Antibody Fv variants against an archaeal HicB-like antitoxin

The target was the HicB-like antitoxin of toxin-antitoxin system domain-containing protein, from Archaea.

Target sequence: MREFTVVIEQDEDGIYVAYVPELEGCHTQAETLDELNRRIKEAIELYLEVESEKTGEKLDFIGIQKVKVGI

Starting Fv, with heavy (HC) and light (LC) chains each numbered sequentially: VH: EVTLKESGPALVKPTQTLTLTCTFSGFSLRFIEDLVGWIRQPPGKALEWLANITHEDIKLYNPSLKNRLTISKDTSKNQVVLTMTNMDPVDTATYYCARTGVRYIEVWGQGTMVTVSS VL: DIQMTQSPSSLSASVGDRVTITCLASEDIDGYLAWYQQKPGKAPKLLIYAADTLESGVPSRFSGSGSGTDYTLTISSLQPEDFATYYCQQGEIRSLTFGGGTKVEIK

This is the structural model for those sequences.
Amino acid sequence: MREFTVVIEQDEDGIYVAYVPELEGCHTQAETLDELNRRIKEAIELYLEVESEKTGEKLDFIGIQKVKVGI
Amino acid sequence: EVTLKESGPALVKPTQTLTLTCTFSGFSLRFIEDLVGWIRQPPGKALEWLANITHEDIKLYNPSLKNRLTISKDTSKNQVVLTMTNMDPVDTATYYCARTGVRYIEVWGQGTMVTVSS
Amino acid sequence: DIQMTQSPSSLSASVGDRVTITCLASEDIDGYLAWYQQKPGKAPKLLIYAADTLESGVPSRFSGSGSGTDYTLTISSLQPEDFATYYCQQGEIRSLTFGGGTKVEIK
């Protein structure tokens, strides 16, 4: 049983979007959080199943921070 | 209002290659867990999964048939194409196009009958 | 590959009866199981996924249960429109397989 970081955001239409920082290109969206959680789990599972066929870099999740920028 | 429509019906001779086109609407292939695939059902028999394809062109094939199958897509036309080589009378079946998740078949087309006989 | 053994192969029941269909997997499938209903001349329709989750629009008289290798579809009160063949399907990625089907006939 492995854990992955899922970052969840909501766009201006109320759609939930999710991505997995450790897995390049692994993302999805849904209209509800329950549906999103189901979809991102399936996305992760398929991503890992075909990982040898992916061309992206493997990434380690280190953290999330907010950075203020000017003006 | 997801719909899928298979090309058909088809009559092929043994050893020939079958080509089926699925045209779908009401969704797009945008995420890895959104797939379009093919399932067949011989007359009076159980269902058999054949192949799935994702938007990133990741292709999943039934291991017992993988040497005979090729799946491809044309996203500009919302089409998925299946080819199956070396057809035999035992391959006579209804062929369904479907919208699938990773593990389950969510929406089925009406199916098209493919008959293989000399 | 994972073999799915479905029983019974057919059954007859009256309207209002409780109907139970079983599906046995040749190895543990971790609850990755779906049930489909297929009426004559029609494409199958998804009823239940993840062993026990009803697909949207499916009547609540349908329920699924089970874990490991043993799974069950139950129709709590059989209706005339439930005459159909039912298939289970295990969802191992790259190797989806179906049971042989159970034909439900209404007396």

All structures here were predicted, and every binding outcome was computed from them rather than measured.

Mutant 1. Changing E to S at HC position 56 was predicted to leave affinity about level with the starting design, which remained the reference, meaning the best design so far. HC E56, in CDR-H2, had formed a salt bridge with target K54, whereas serine made no lasting contact. The bridge apparently contributed little.

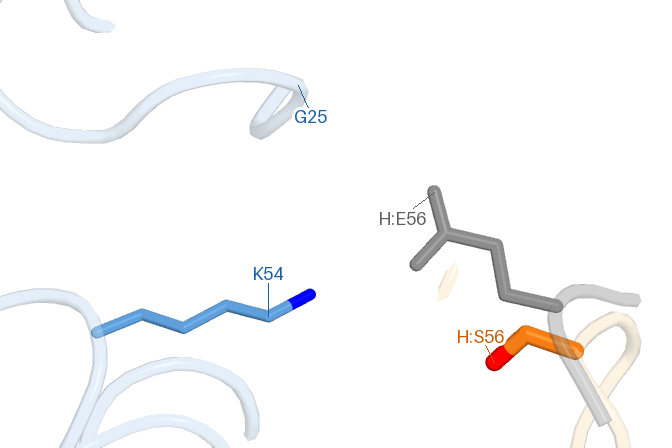
E to S at HC position 56, with the old side chain in gray, the new one in orange, and target G25 and K54 in blue. Each close-up shows one of several predicted models, with close polar atoms joined by dashes; the description keeps to bonds found in a majority of the models.

Mutant 2. With R to S at HC position 103, the Fv was predicted to bind more weakly than the reference. The CDR-H3 arginine had paired with E45 on a target helix. Serine lacks both the charge and the reach for that salt bridge, a plausible cause, although the mutant could not be placed reliably on the target.

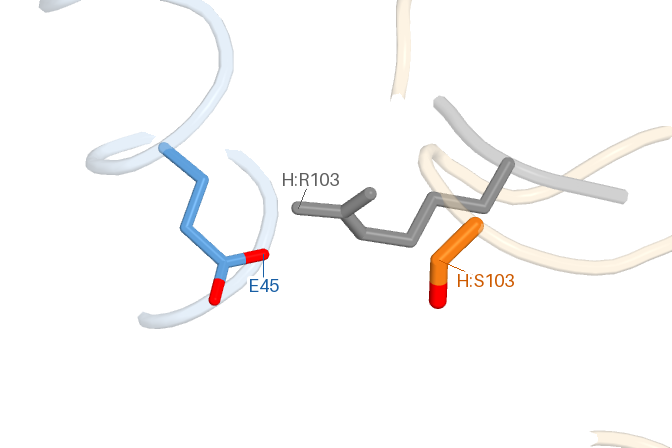
R to S at HC position 103, shown with target E45.

Mutant 3. The edit E to Q at HC position 33 was expected to make little difference to affinity, and it was not kept. Like the original CDR-H1 glutamate, glutamine hydrogen-bonded to target T28 and lay against target E42 and A43. It gave up the salt bridge and packing with target R39, a loss that this background seemed to tolerate.

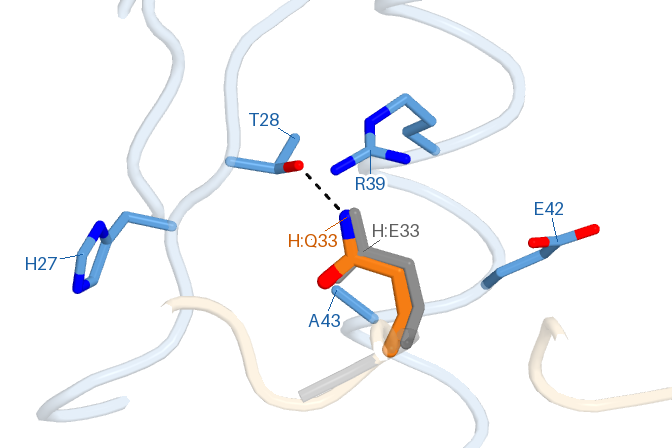
E to Q at HC position 33, among target H27, T28, R39, E42 and A43.

Mutant 4. Changing E to M at HC position 33 was expected to reduce affinity. No dependable model of the complex emerged, so the methionine's contacts were unknown. Methionine is uncharged and a poor hydrogen-bond partner, and the contrast with glutamine suggested that the polar link to target T28 mattered.

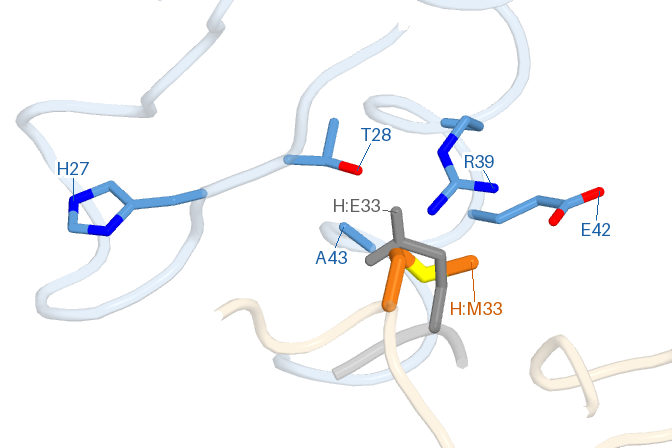
E to M at HC position 33, with target H27, T28, R39, E42 and A43.

Mutant 5. An Fv carrying Y to D at LC position 49 was predicted to bind about as tightly as the reference, which stayed in place. The framework tyrosine had rested against target R38. The shorter aspartate formed no stable contact despite its complementary charge, so the ring's packing appeared dispensable.

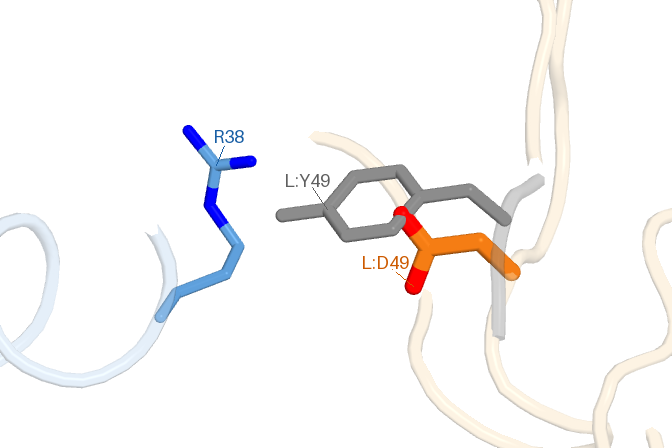
Y to D at LC position 49, shown with target R38.

Mutant 6. Two edits, E to I at HC position 56 and Y to Q at LC position 32, together left predicted affinity essentially unchanged. The salt bridge from HC E56 to target K54 disappeared, as did the hydrogen bond from LC Y32, in CDR-L1, to target E45. Neither new residue engaged the target consistently, suggesting that both contacts were peripheral. Neither edit was kept.

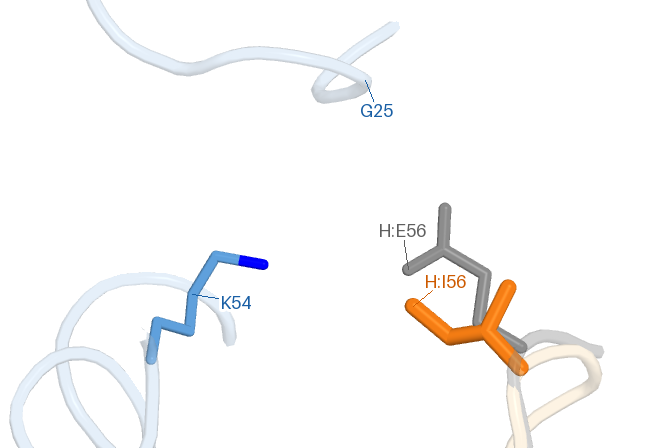
E to I at HC position 56, shown with target G25 and K54.

Mutant 7. The single edit Y to T at LC position 32 was expected to give neither a stronger nor a weaker binder, and the reference stood. Threonine did not maintain the hydrogen bond to target E45, and the bridge between HC E56 and target K54 also lapsed. Once again, the interface seemed able to spare both.

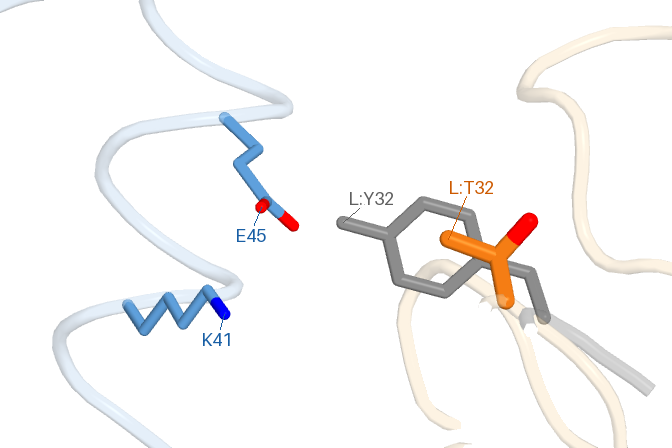
Y to T at LC position 32, shown with target K41 and E45.

Mutant 8. Changing T to S at HC position 54 was expected to enhance affinity, and this mutant became the reference. Both versions of the CDR-H2 residue only grazed target L46, but nearby HC I58 now packed against that leucine. Removing the threonine's methyl group may have let the loop settle against this hydrophobic part of the target helix.

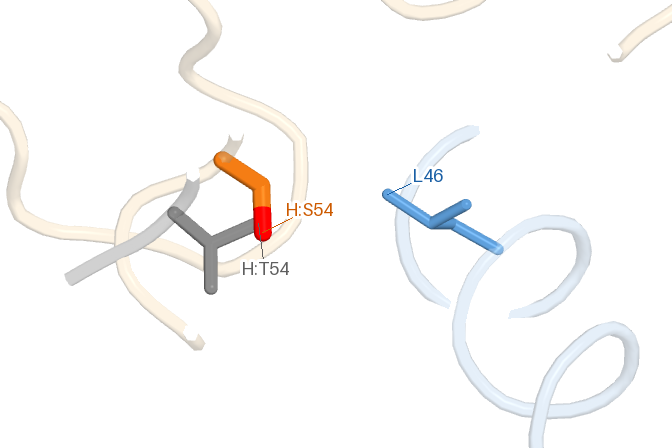
T to S at HC position 54, shown with target L46.

Mutant 9. Combining F to V at HC position 31 with R to S at LC position 94 gave an Fv predicted to bind far more weakly. In the reference, HC F31 of CDR-H1 covered target strand residues H27, T28 and Q29, while LC R94 of CDR-L3 formed a salt bridge with target E49. Valine offers less surface than an aromatic ring, and serine has no charge. The mutant's binding mode was unresolved, and either edit or both could have been responsible.

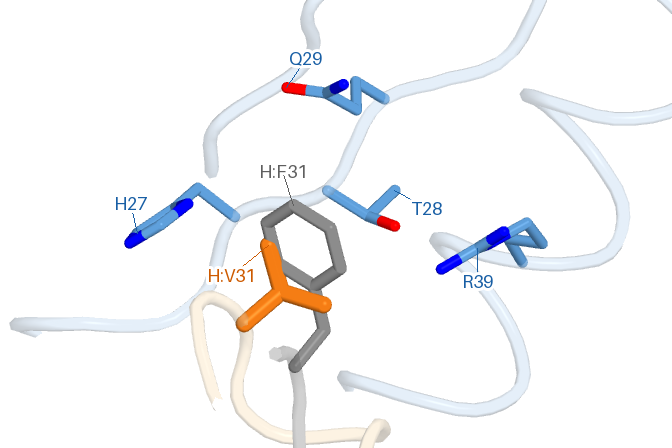
F to V at HC position 31, with target H27, T28, Q29 and R39.

Mutant 10. With L to P at LC position 96, the Fv was predicted to bind more tightly, and the edit joined HC S54 in the reference. Neither leucine nor proline at this CDR-L3 position held a contact with the target. However, LC I93 gained packing against target L46, and LC R94 gained a hydrogen bond to the backbone of target E49. Proline restricts backbone motion and may have held the loop in a shape that presented these neighbors better.

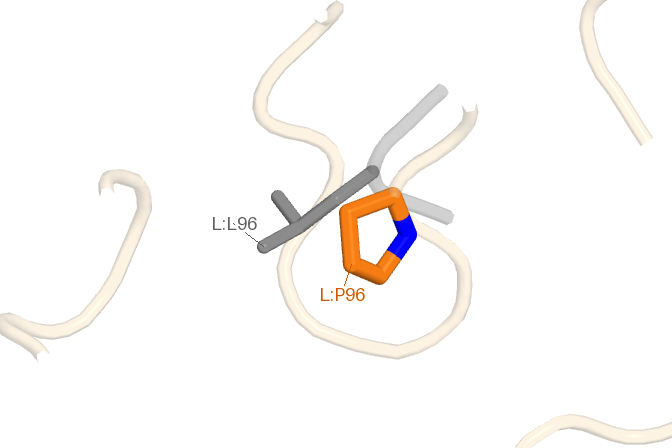
L to P at LC position 96, with no target residue near enough to be drawn.

Mutant 11. The edit I to V at HC position 32 was expected to reduce affinity sharply. The CDR-H1 isoleucine had nestled against target A43, L46 and Y47, a largely hydrophobic helical patch. Valine, just one carbon smaller, still met the alanine and leucine but no longer reached the tyrosine. So large a penalty for so conservative an edit suggested that this site needed to be filled closely.

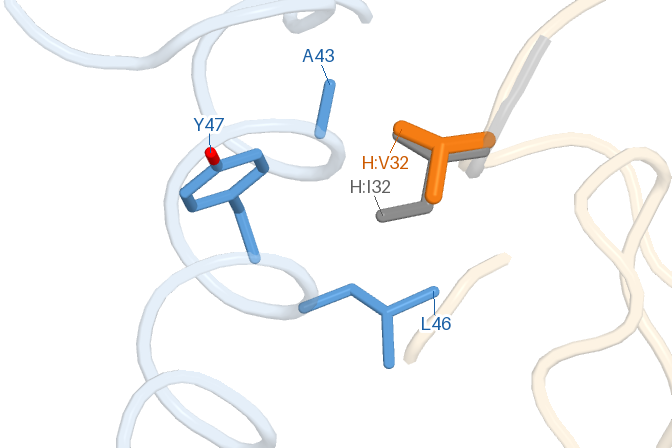
I to V at HC position 32, with target A43, L46 and Y47.

Mutant 12. An Fv with R to K at HC position 30 and I to R at HC position 32 was expected to be a much weaker binder. HC R30 had only brushed target Q29, and lysine made no persistent contact. HC R32 packed against target A43 and Y47 and formed a salt bridge with target E51, but it lost target L46, as did HC L35. HC E56 also ended up near the like-charged target E51. Disruption of the hydrophobic patch was the likelier explanation, though the two edits were not separated.

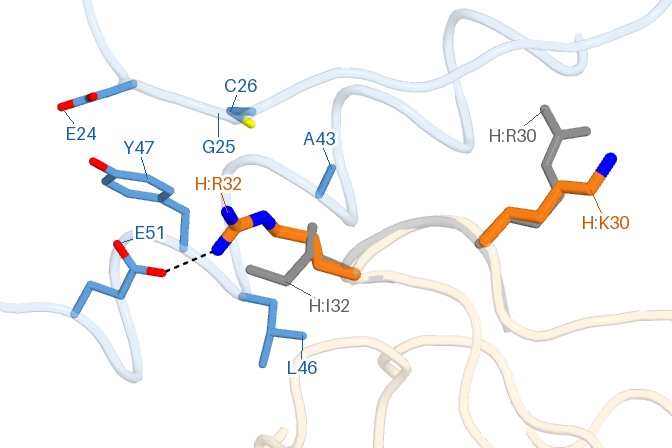
I to R at HC position 32 and R to K at HC position 30, with target residues including A43, L46, Y47 and E51.

Mutant 13. Changing R to Y at HC position 103 was predicted to weaken binding. Tyrosine packed against target E42 and E45 and replaced the salt bridge to the latter with a hydrogen bond. Elsewhere, target R38 lost its salt bridge with HC E106 and its packing with LC Y49, while HC E106 no longer sat near the like-charged target E42. Taken with the serine in mutant 2, this suggested that the acidic surface favored a positive charge here.

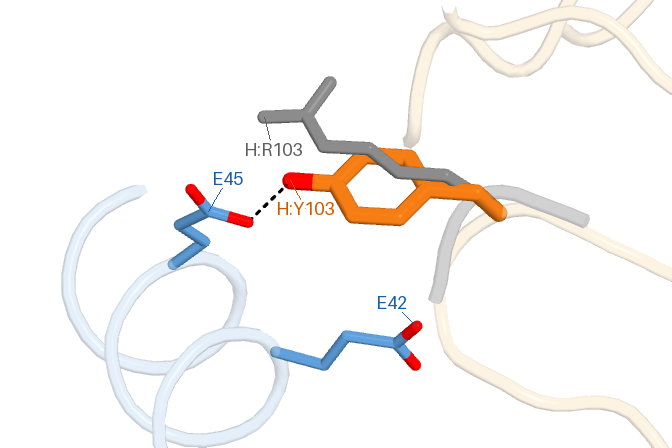
R to Y at HC position 103, shown with target E42 and E45.

Mutant 14. The edit E to Q at HC position 33, now made alongside HC S54 and LC P96, was expected to reduce affinity. Glutamine preserved the hydrogen bond to target T28 and the packing against target R39, E42 and A43, losing only the salt bridge to the arginine. The same edit had been neutral in mutant 3. The charge may have counted for more in this reference, although the contacts did not show why.

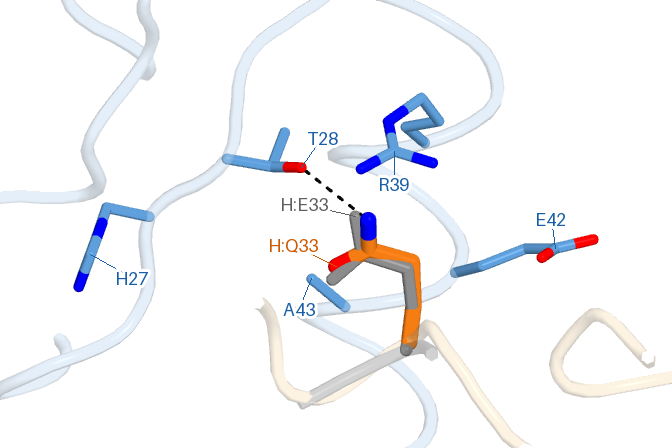
E to Q at HC position 33, shown with target H27, T28, R39, E42 and A43.

Mutant 15. With L to N at HC position 35 and R to K at HC position 99, the Fv was predicted to bind more weakly. The CDR-H1 leucine had packed against target L46, which the polar asparagine scarcely reached. In CDR-H3, lysine left a positive charge near target R39, just as arginine had. Lost hydrophobic contact was a possible cause, but neither edit was tested alone.

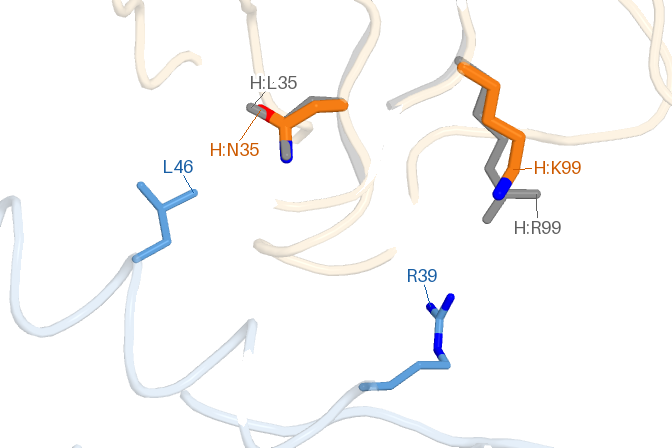
L to N at HC position 35 and R to K at HC position 99, with target R39 and L46.

Mutant 16. Together, H to G at HC position 55 and E to W at HC position 106 were expected to enhance affinity, and both entered the reference. HC position 55, in CDR-H2, had no regular target contact before or after. HC E106, in CDR-H3, had formed a salt bridge with target R38 but also sat near the acidic target E42. Tryptophan removed that repulsion and packed against the arginine, a common partner for aromatic rings. Meanwhile, LC Y49 lost its packing with target R38, and HC L35 and LC I93 lost theirs with target L46. The tryptophan offered the more visible explanation, but an effect of glycine on loop shape could not be excluded.

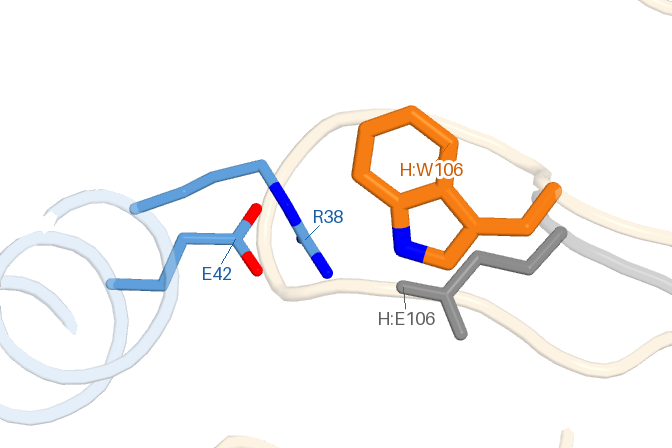
E to W at HC position 106, shown with target R38 and E42.

Mutant 17. Pairing I to K at HC position 32 with R to Y at LC position 94 was expected to give a far weaker binder. The first edit put a charge where isoleucine had met target A43, L46 and Y47. The second removed an arginine that held target E49 through packing, a salt bridge and a hydrogen bond to its backbone. Either could have been costly, but the modelled complex was too uncertain to show the new contacts.

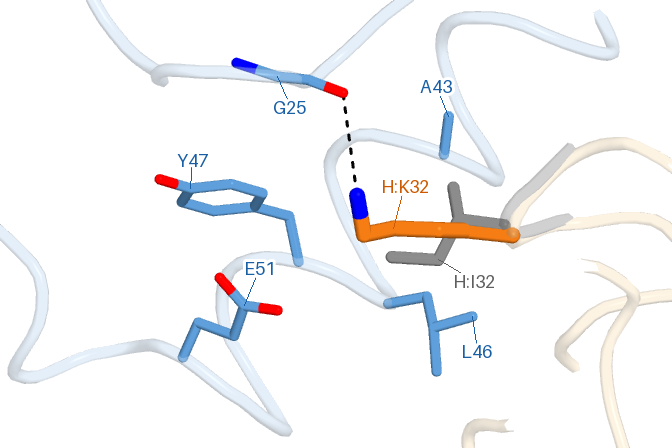
I to K at HC position 32, with target G25, A43, L46, Y47 and E51.

Mutant 18. After the edit E to I at HC position 33, the Fv was predicted to bind much more weakly. Isoleucine still lay against target R39, E42 and A43, but it made neither the hydrogen bond to target T28 nor the salt bridge to target R39. HC V102 also lost a backbone hydrogen bond to target E42, and HC W106 lost its packing with target R38, although LC I93 regained target L46. Nonpolar packing apparently could not replace the glutamate's polar interactions.

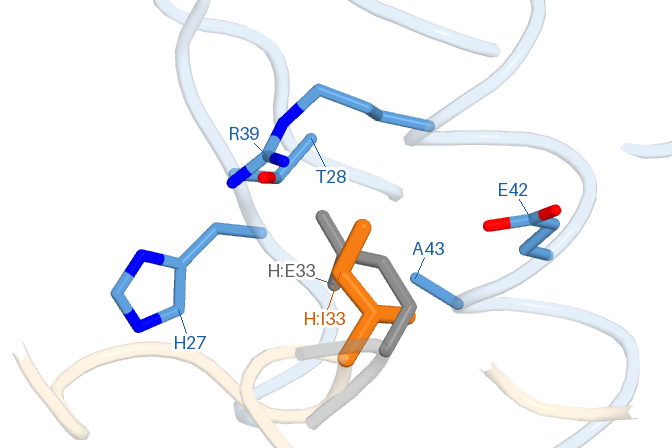
E to I at HC position 33, among target H27, T28, R39, E42 and A43.

The best design overall was mutant 16, which carried T to S at HC position 54, H to G at HC position 55, E to W at HC position 106 and L to P at LC position 96. It was predicted to bind far more tightly than the starting design, and its interface was modelled with moderate confidence.

Final sequence: VH: EVTLKESGPALVKPTQTLTLTCTFSGFSLRFIEDLVGWIRQPPGKALEWLANISGEDIKLYNPSLKNRLTISKDTSKNQVVLTMTNMDPVDTATYYCARTGVRYIWVWGQGTMVTVSS VL: DIQMTQSPSSLSASVGDRVTITCLASEDIDGYLAWYQQKPGKAPKLLIYAADTLESGVPSRFSGSGSGTDYTLTISSLQPEDFATYYCQQGEIRSPTFGGGTKVEIK

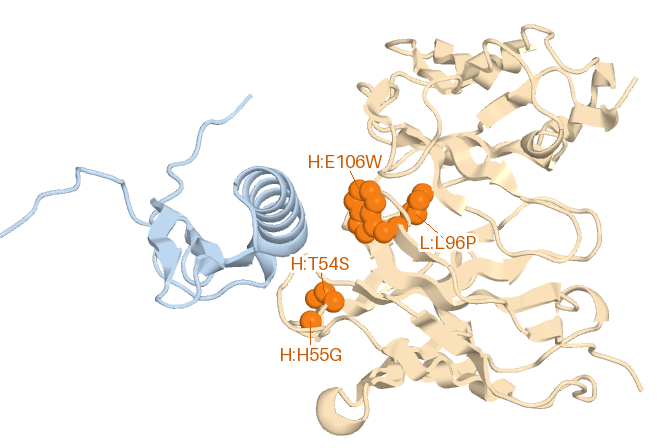
The whole final complex, with the target in pale blue, the Fv in pale orange and the side chains that differ from the start as orange spheres.

The predictions favored a binder anchored by CDR-H1 across the target's strand and helix. HC position 32 did best with isoleucine, a hydrophobic side chain long enough to reach target Y47 as well as A43 and L46. HC position 33 did best with glutamate, which both hydrogen-bonded to target T28 and paired with target R39. In CDR-H3, arginine was preferred at HC position 103, opposite target E45. Aromatic HC F31 on the strand and basic LC R94 at target E49 also looked worth preserving, although they were changed only in double mutants. HC D34, HC I58, HC V102 and LC I93 supplied further contacts but were never varied.

Around that core, the predictions favored serine at HC position 54 and proline at LC position 96, probably for positioning their neighbors, and the combination of HC G55 with HC W106, whose ring lay against target R38. HC position 56 and LC positions 32 and 49 tolerated the substitutions tried. The changes to avoid, on this computed evidence, were a shorter or positively charged residue at HC position 32, an uncharged and especially a nonpolar residue at HC position 33, and loss of the positive charge at HC position 103.